Mutations in a minibinder against Thermoplasma elongation factor 1-beta

Target, elongation factor 1-beta: MADVLVSFKLLPSDSDVDTSVMESEVKEKLNGVCKINNIEEKDIGFGLKYIHLEVIVEDKEGEVDRIEKVLSMVKGVGEINTENVSLI

Starting minibinder: DYENVELLVRFMRNQLRRNPMARSDRRSLRRQARQVLRAKRTVPAAELMERLGRVYRELKRAFREYRRQQRQRRRRRRRRQ

Computed backbone of the complex, before any changes:
Amino acid sequence: MADVLVSFKLLPSDSDVDTSVMESEVKEKLNGVCKINNIEEKDIGFGLKYIHLEVIVEDKEGEVDRIEKVLSMVKGVGEINTENVSLI
Amino acid sequence: DYENVELLVRFMRNQLRRNPMARSDRRSLRRQARQVLRAKRTVPAAELMERLGRVYRELKRAFREYRRQQRQRRRRRRRRQ
Repeated sequence: MADVLVSFKLLPSDSDVDTSVMESEVKEKLNGVCKINNIEEKDIGFGLKYIHLEVIVEDKEGEVDRIEKVLSMVKGVGEINTENVSLI
Repeated sequence: DYENVELLVRFMRNQLRRNPMARSDRRSLRRQARQVLRAKRTVPAAELMERLGRVYRELKRAFREYRRQQRQRRRRRRRRQ
């Protein structure tokens, strides 16, 4: 069964959201849901950061939507941008 | 770079949707953010980032001003009662 690498950019909901806390909650919520390939904070300007997240899921219909739903439950996540879906 | 410009515009649009402010300020700031995106092909990213900095400062000012006015309106109503 082929796996898929999916990349997300997670924007904070407000400028005063602590992205390190948001990152910790992402790790917690995805535990047992999917494998995290990479997660890091990135600067975008004006003291604002976003989270770059790469996950590995099975190549099944609805897997990306399932992960996006879990990510939407993380406190402080404002926008979720799904960028790449690559077979690995 | 232009990716950060786009991400900041998305962030600001979310702020404009979520935070209370005067309707005229919301319309003006939304228009200014949209204009930055439309300039991506013709204006260097560094200049667009400077424009976004000004839009972002005005967004924060509009939000603070609205909250201050709401507190003043509540005080005036209470004194009249």

The site comprised strand residues of the target, including K9, L11, P12, I44, L48, Y50, E79 and N81, and its loop residues S13, D14, S15 and F46. The 81-residue binder met it mainly through helix 1, with helix 3 lying against target F46 and L48. All structures and outcomes here are model predictions, untested by experiment. Each round mutated the baseline, the best design up to that point.

Round 1. Following R10Y in helix 1, the complex was predicted to be about as stable as the baseline. The arginine had packed and hydrogen-bonded against target N81. Tyrosine kept only the packing, suggesting that the bond was dispensable. The mutation was not kept.

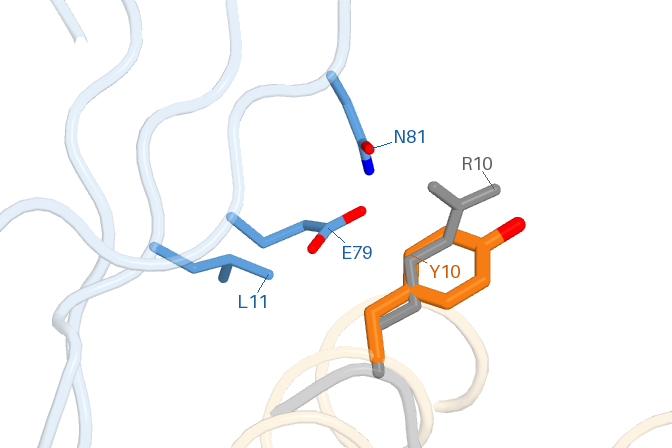
R10Y near target L11, E79 and N81, with the old side chain in gray, the new in orange and target residues in blue. Each close-up shows one of several predicted models, with close polar atoms joined by dashes; only those that persist from model to model count as bonds in the text.

Round 2. The L7N variant, in helix 1, had predicted binding on par with the baseline. Leucine had rested on target K9, L11, I44 and Y50. Asparagine touched just K9 and I44 but hydrogen-bonded to K9, while binder N4 bonded to the target D43 backbone. These polar gains may have offset the lost packing. L7 stayed.

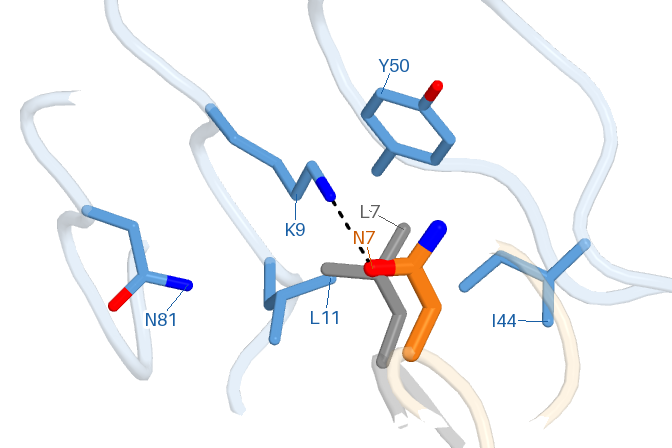
L7N with target K9, L11, I44, Y50 and N81.

Round 3. With F63I in helix 3, predicted binding came out stronger. Neither side chain steadily touched the target, and binder L52 lost its contact with target F46, so the contacts did not explain the gain. F63I entered the baseline.

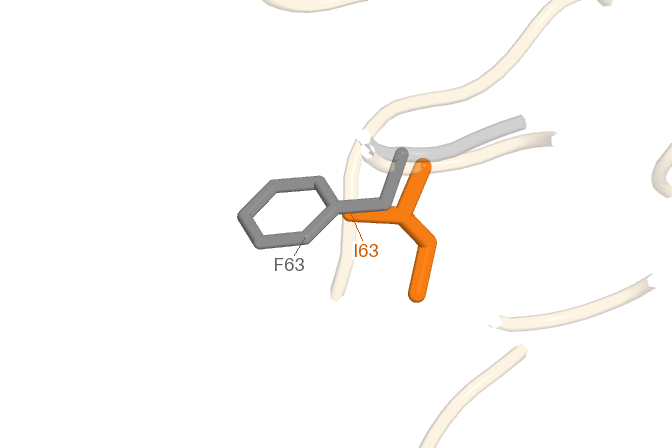
F63I, with no target residue close enough to be drawn.

Round 4. Following F11N/M49E, the modelled complex was far less stable. In helix 1, F11 had packed against target P12, D14, S15 and L48. Asparagine instead touched target L11 and hydrogen-bonded to E79 and the P12 backbone. In helix 3, glutamate only grazed target F46, which methionine had covered. The binder shifted position. Lost hydrophobic packing was the likely cost, though neither mutation could be singled out, and both were dropped.

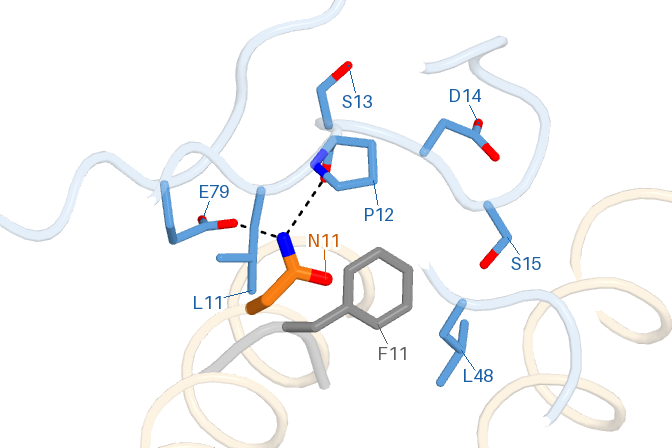
F11N with target L11, P12, S13, D14, S15, L48 and E79.

Round 5. The L8Y variant, in helix 1, was predicted to bind more weakly. Tyrosine kept leucine's contacts with target I44 and F46 and added L48. Binder Y56, however, left target F46 and L48 for S15. The larger ring may have crowded its neighbour off this hydrophobic patch. L8 stayed.

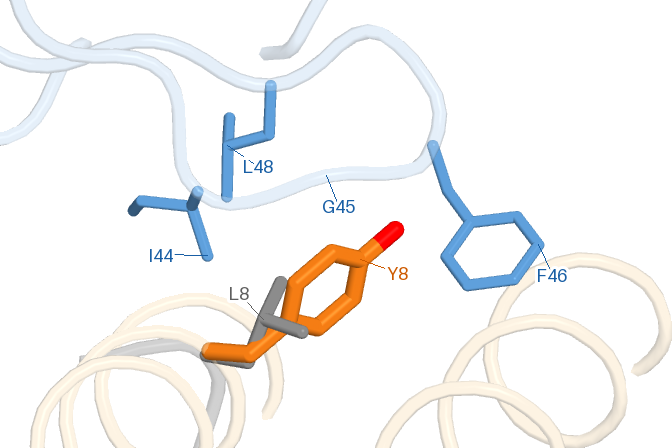
L8Y with target I44, G45, F46 and L48.

Round 6. With F11L, computed binding came out far weaker. Leucine still reached target P12 and L48 but not D14 or S15, and binder Q15 lost its hydrogen bond to the target S13 backbone. Hydrophobicity alone was evidently insufficient, and the breadth of the aromatic ring seemed to matter. F11 stayed.

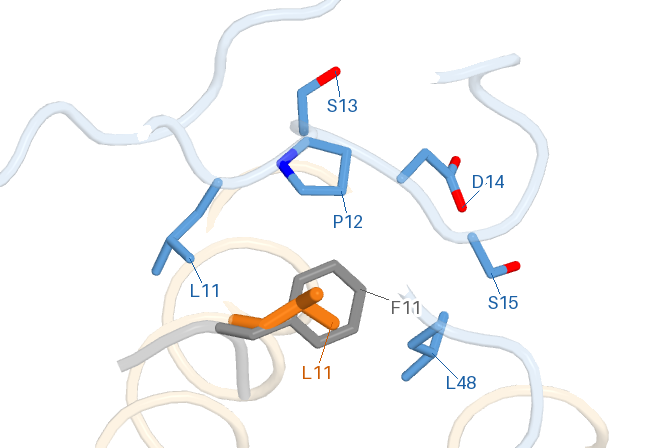
F11L with target L11, P12, S13, D14, S15 and L48.

Round 7. Following E3F/G53A, the complex was predicted to be less stable. E3, in helix 1, had formed a salt bridge with target K9, despite lying near the like-charged E83. Phenylalanine found no lasting contact. In helix 3, alanine packed against target F46, which glycine had only brushed, while binder Y56 lost target L48. The missing salt bridge was a plausible cause, but was not tested alone. Neither mutation was kept.

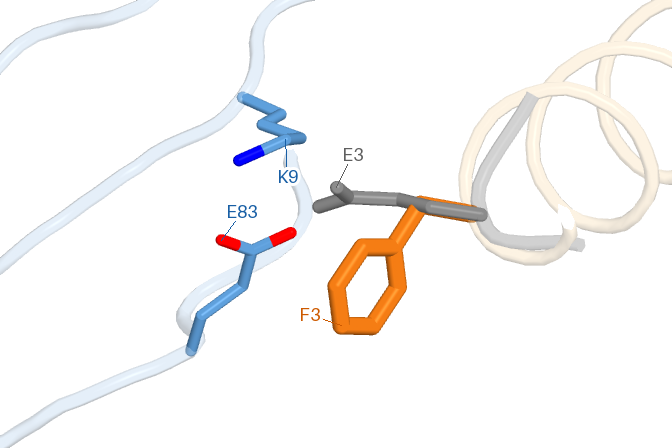
E3F with target K9 and E83.

Round 8. For the L7P variant, predicted binding was weaker than the baseline's. Proline touched target K9, L11 and N81 but gave up I44 and Y50. Since asparagine had been tolerated here, the cost may have come from losing I44 or from strain in helix 1, as proline lacks the backbone NH that helical hydrogen bonding requires. L7 stayed.

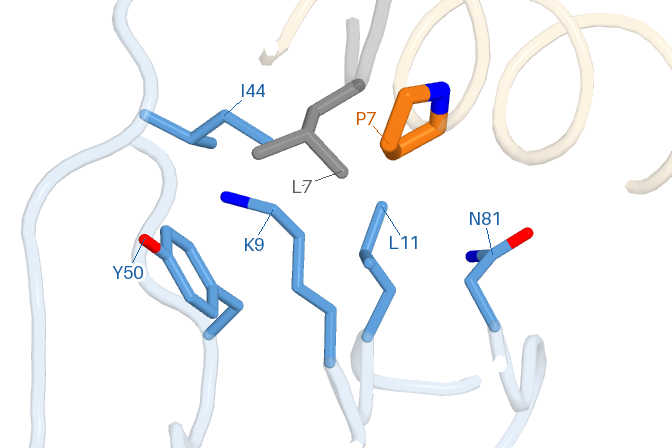
L7P with target K9, L11, I44, Y50 and N81.

Round 9. With L8M/F11Q, modelled binding came out far weaker. Methionine retained target I44 and F46 and added L48. Glutamine touched target L48 and bonded to the P12 backbone but left D14 and S15, and binder Q15 again lost its bond to target S13. The resemblance to round 6 pointed to the missing ring, although L8M could have contributed. Both were dropped.

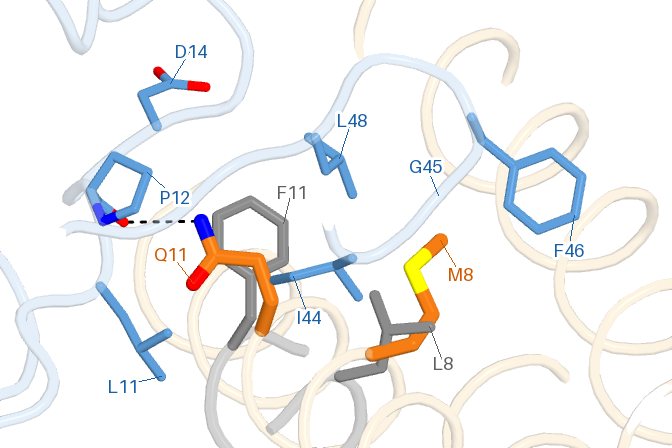
L8M/F11Q with target L11, P12, D14, I44, G45, F46 and L48.

Round 10. Following R18Q/G53N, predicted stability was essentially unchanged. At position 18 in helix 1, both side chains merely skimmed target S13. Binder N53, M12 and L52 gained contact with target F46, while Y56 lost target L48. Extra packing around F46 thus brought no net benefit in this pair, which was not kept.

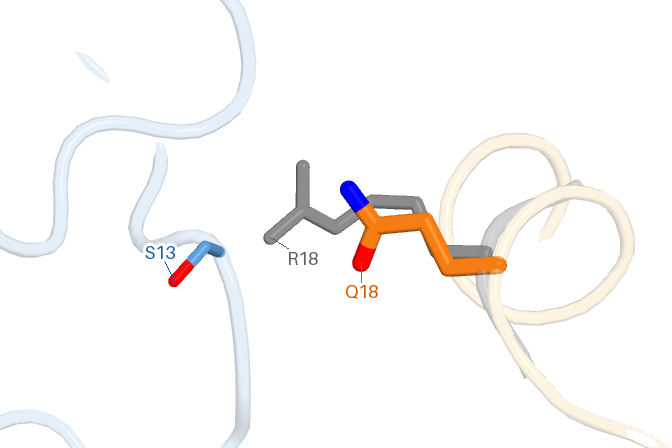
R18Q with target S13.

Round 11. The N19H/R57A variant was predicted to bind more strongly. N19, in the loop after helix 1, had made no steady contact. Histidine hydrogen-bonded to target D14, and binder Q15 also packed against that aspartate. Position 57 in helix 3 had no steady target contact before or after. A donor for the D14 carboxylate was a plausible source of the gain, but was not isolated. Both mutations joined the baseline.

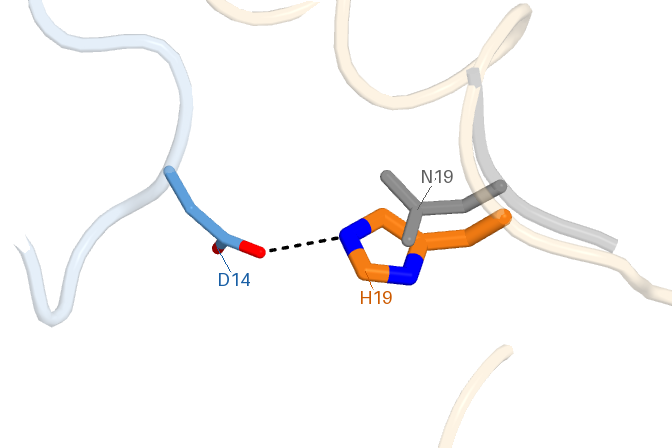
N19H with target D14.

Round 12. With R10S, predicted binding came out about equal to the baseline. Serine gave up arginine's hydrogen bond and packing with target N81 and lay only loosely against L11 and E79, while binder N14 gained contact with target E79. As in round 1, the N81 bond appeared to matter little. R10 stayed.

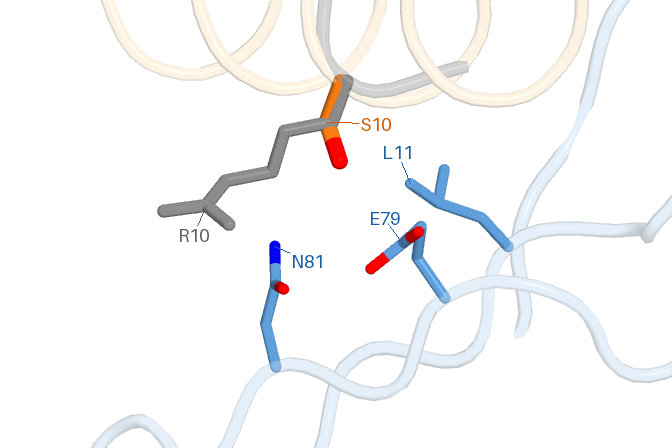
R10S with target L11, E79 and N81.

Round 13. Following Y56F in helix 3, the computed complex was less stable. Both rings packed against target F46 and L48. Removing the hydroxyl was the only chemical change, and the contacts did not show why it mattered. Y56 stayed.

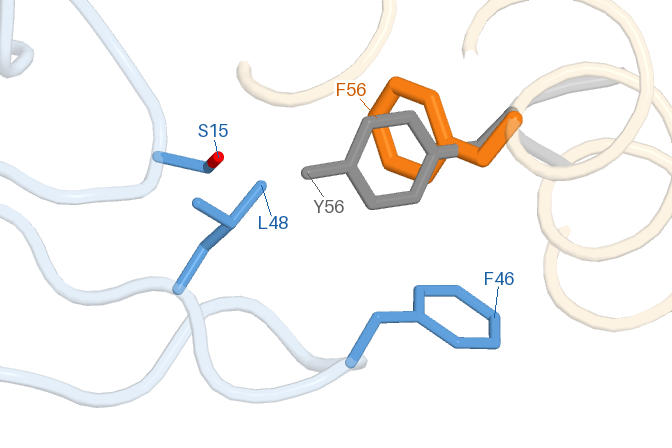
Y56F with target S15, F46 and L48.

Round 14. For the R10Y/H19R variant, predicted binding matched the baseline. Tyrosine again kept the packing on target N81 without the hydrogen bond. R19 replaced histidine's hydrogen bond to target D14 with a salt bridge, and binder Q15 switched from packing against D14 to bonding with it. Either partner for the aspartate seemed to serve. The pair was not kept.

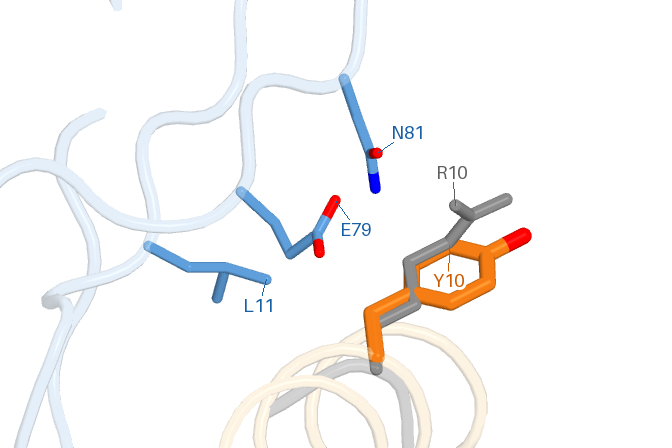
R10Y with target L11, E79 and N81.

Round 15. With N14M in helix 1, modelled binding came out stronger. Asparagine had sat at the fringe of target S13, G78 and E79, whereas methionine packed against S13 and G78. Its longer, nonpolar chain probably filled the space beside the glycine. Binder R10 also moved from target N81 to a salt bridge with E79, replacing the one made by binder R17. N14M entered the baseline.

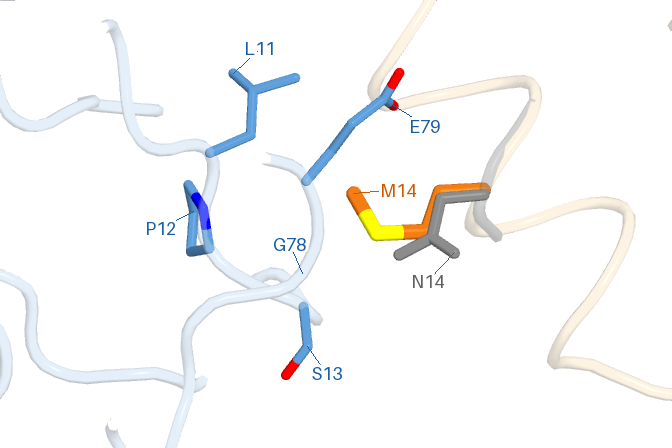
N14M with target L11, P12, S13, G78 and E79.

Round 16. Following R18K, the complex was predicted to be about equally stable. In this baseline, R18 packed against target S13 and hydrogen-bonded to its backbone. Lysine kept the bond and traded the packing for a salt bridge with target D14, apparently an even exchange. R18 stayed.

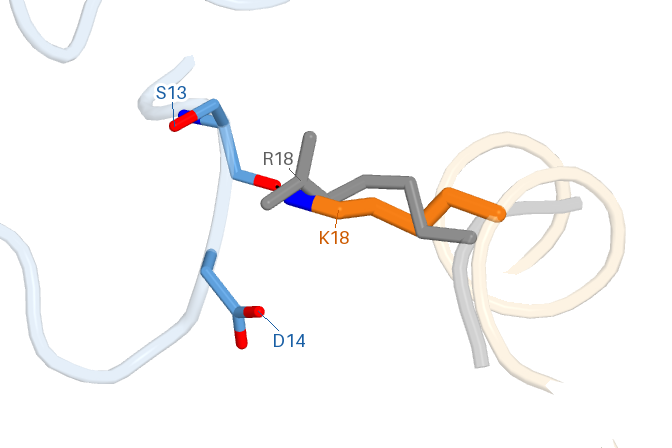
R18K with target S13 and D14.

The best design carried N14M/N19H/R57A/F63I. It was predicted to bind far better than the starting design, with a confidently modelled interface.

Final minibinder: DYENVELLVRFMRMQLRRHPMARSDRRSLRRQARQVLRAKRTVPAAELMERLGRVYAELKRAIREYRRQQRQRRRRRRRRQ

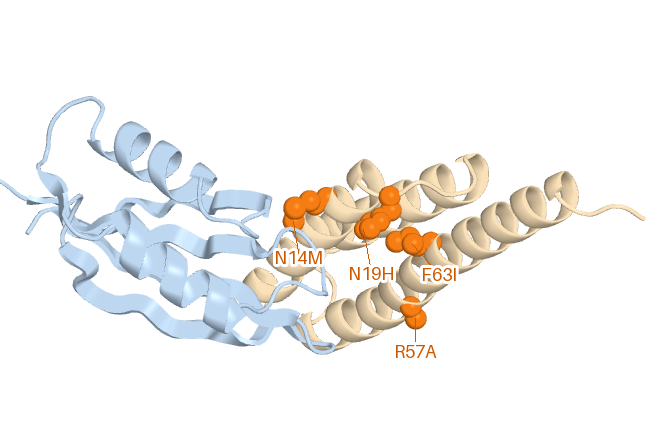
The final complex, with the target in pale blue, the binder in pale orange and side chains that differ from the start as orange spheres.

The predictions favored an aromatic ring at binder position 11, spanning target P12, D14, S15 and L48. Every variant lacking it fared far worse. Around target I44, F46 and L48, they favored leucine over tyrosine at binder position 8 and tyrosine over phenylalanine at 56, with M49 also covering F46. They favored methionine at 14 against target S13 and G78. Less certainly, they supported a hydrogen-bond donor at 19 for target D14 and an acidic residue at 3 for target K9. Isoleucine at 63 helped without a steady target contact.

Binder position 10 tolerated varied side chains, 18 accepted lysine, and 7 accepted asparagine. The predictions argued against smaller or polar replacements for F11, proline at 7, a bulky ring at 8, and removing the Y56 hydroxyl.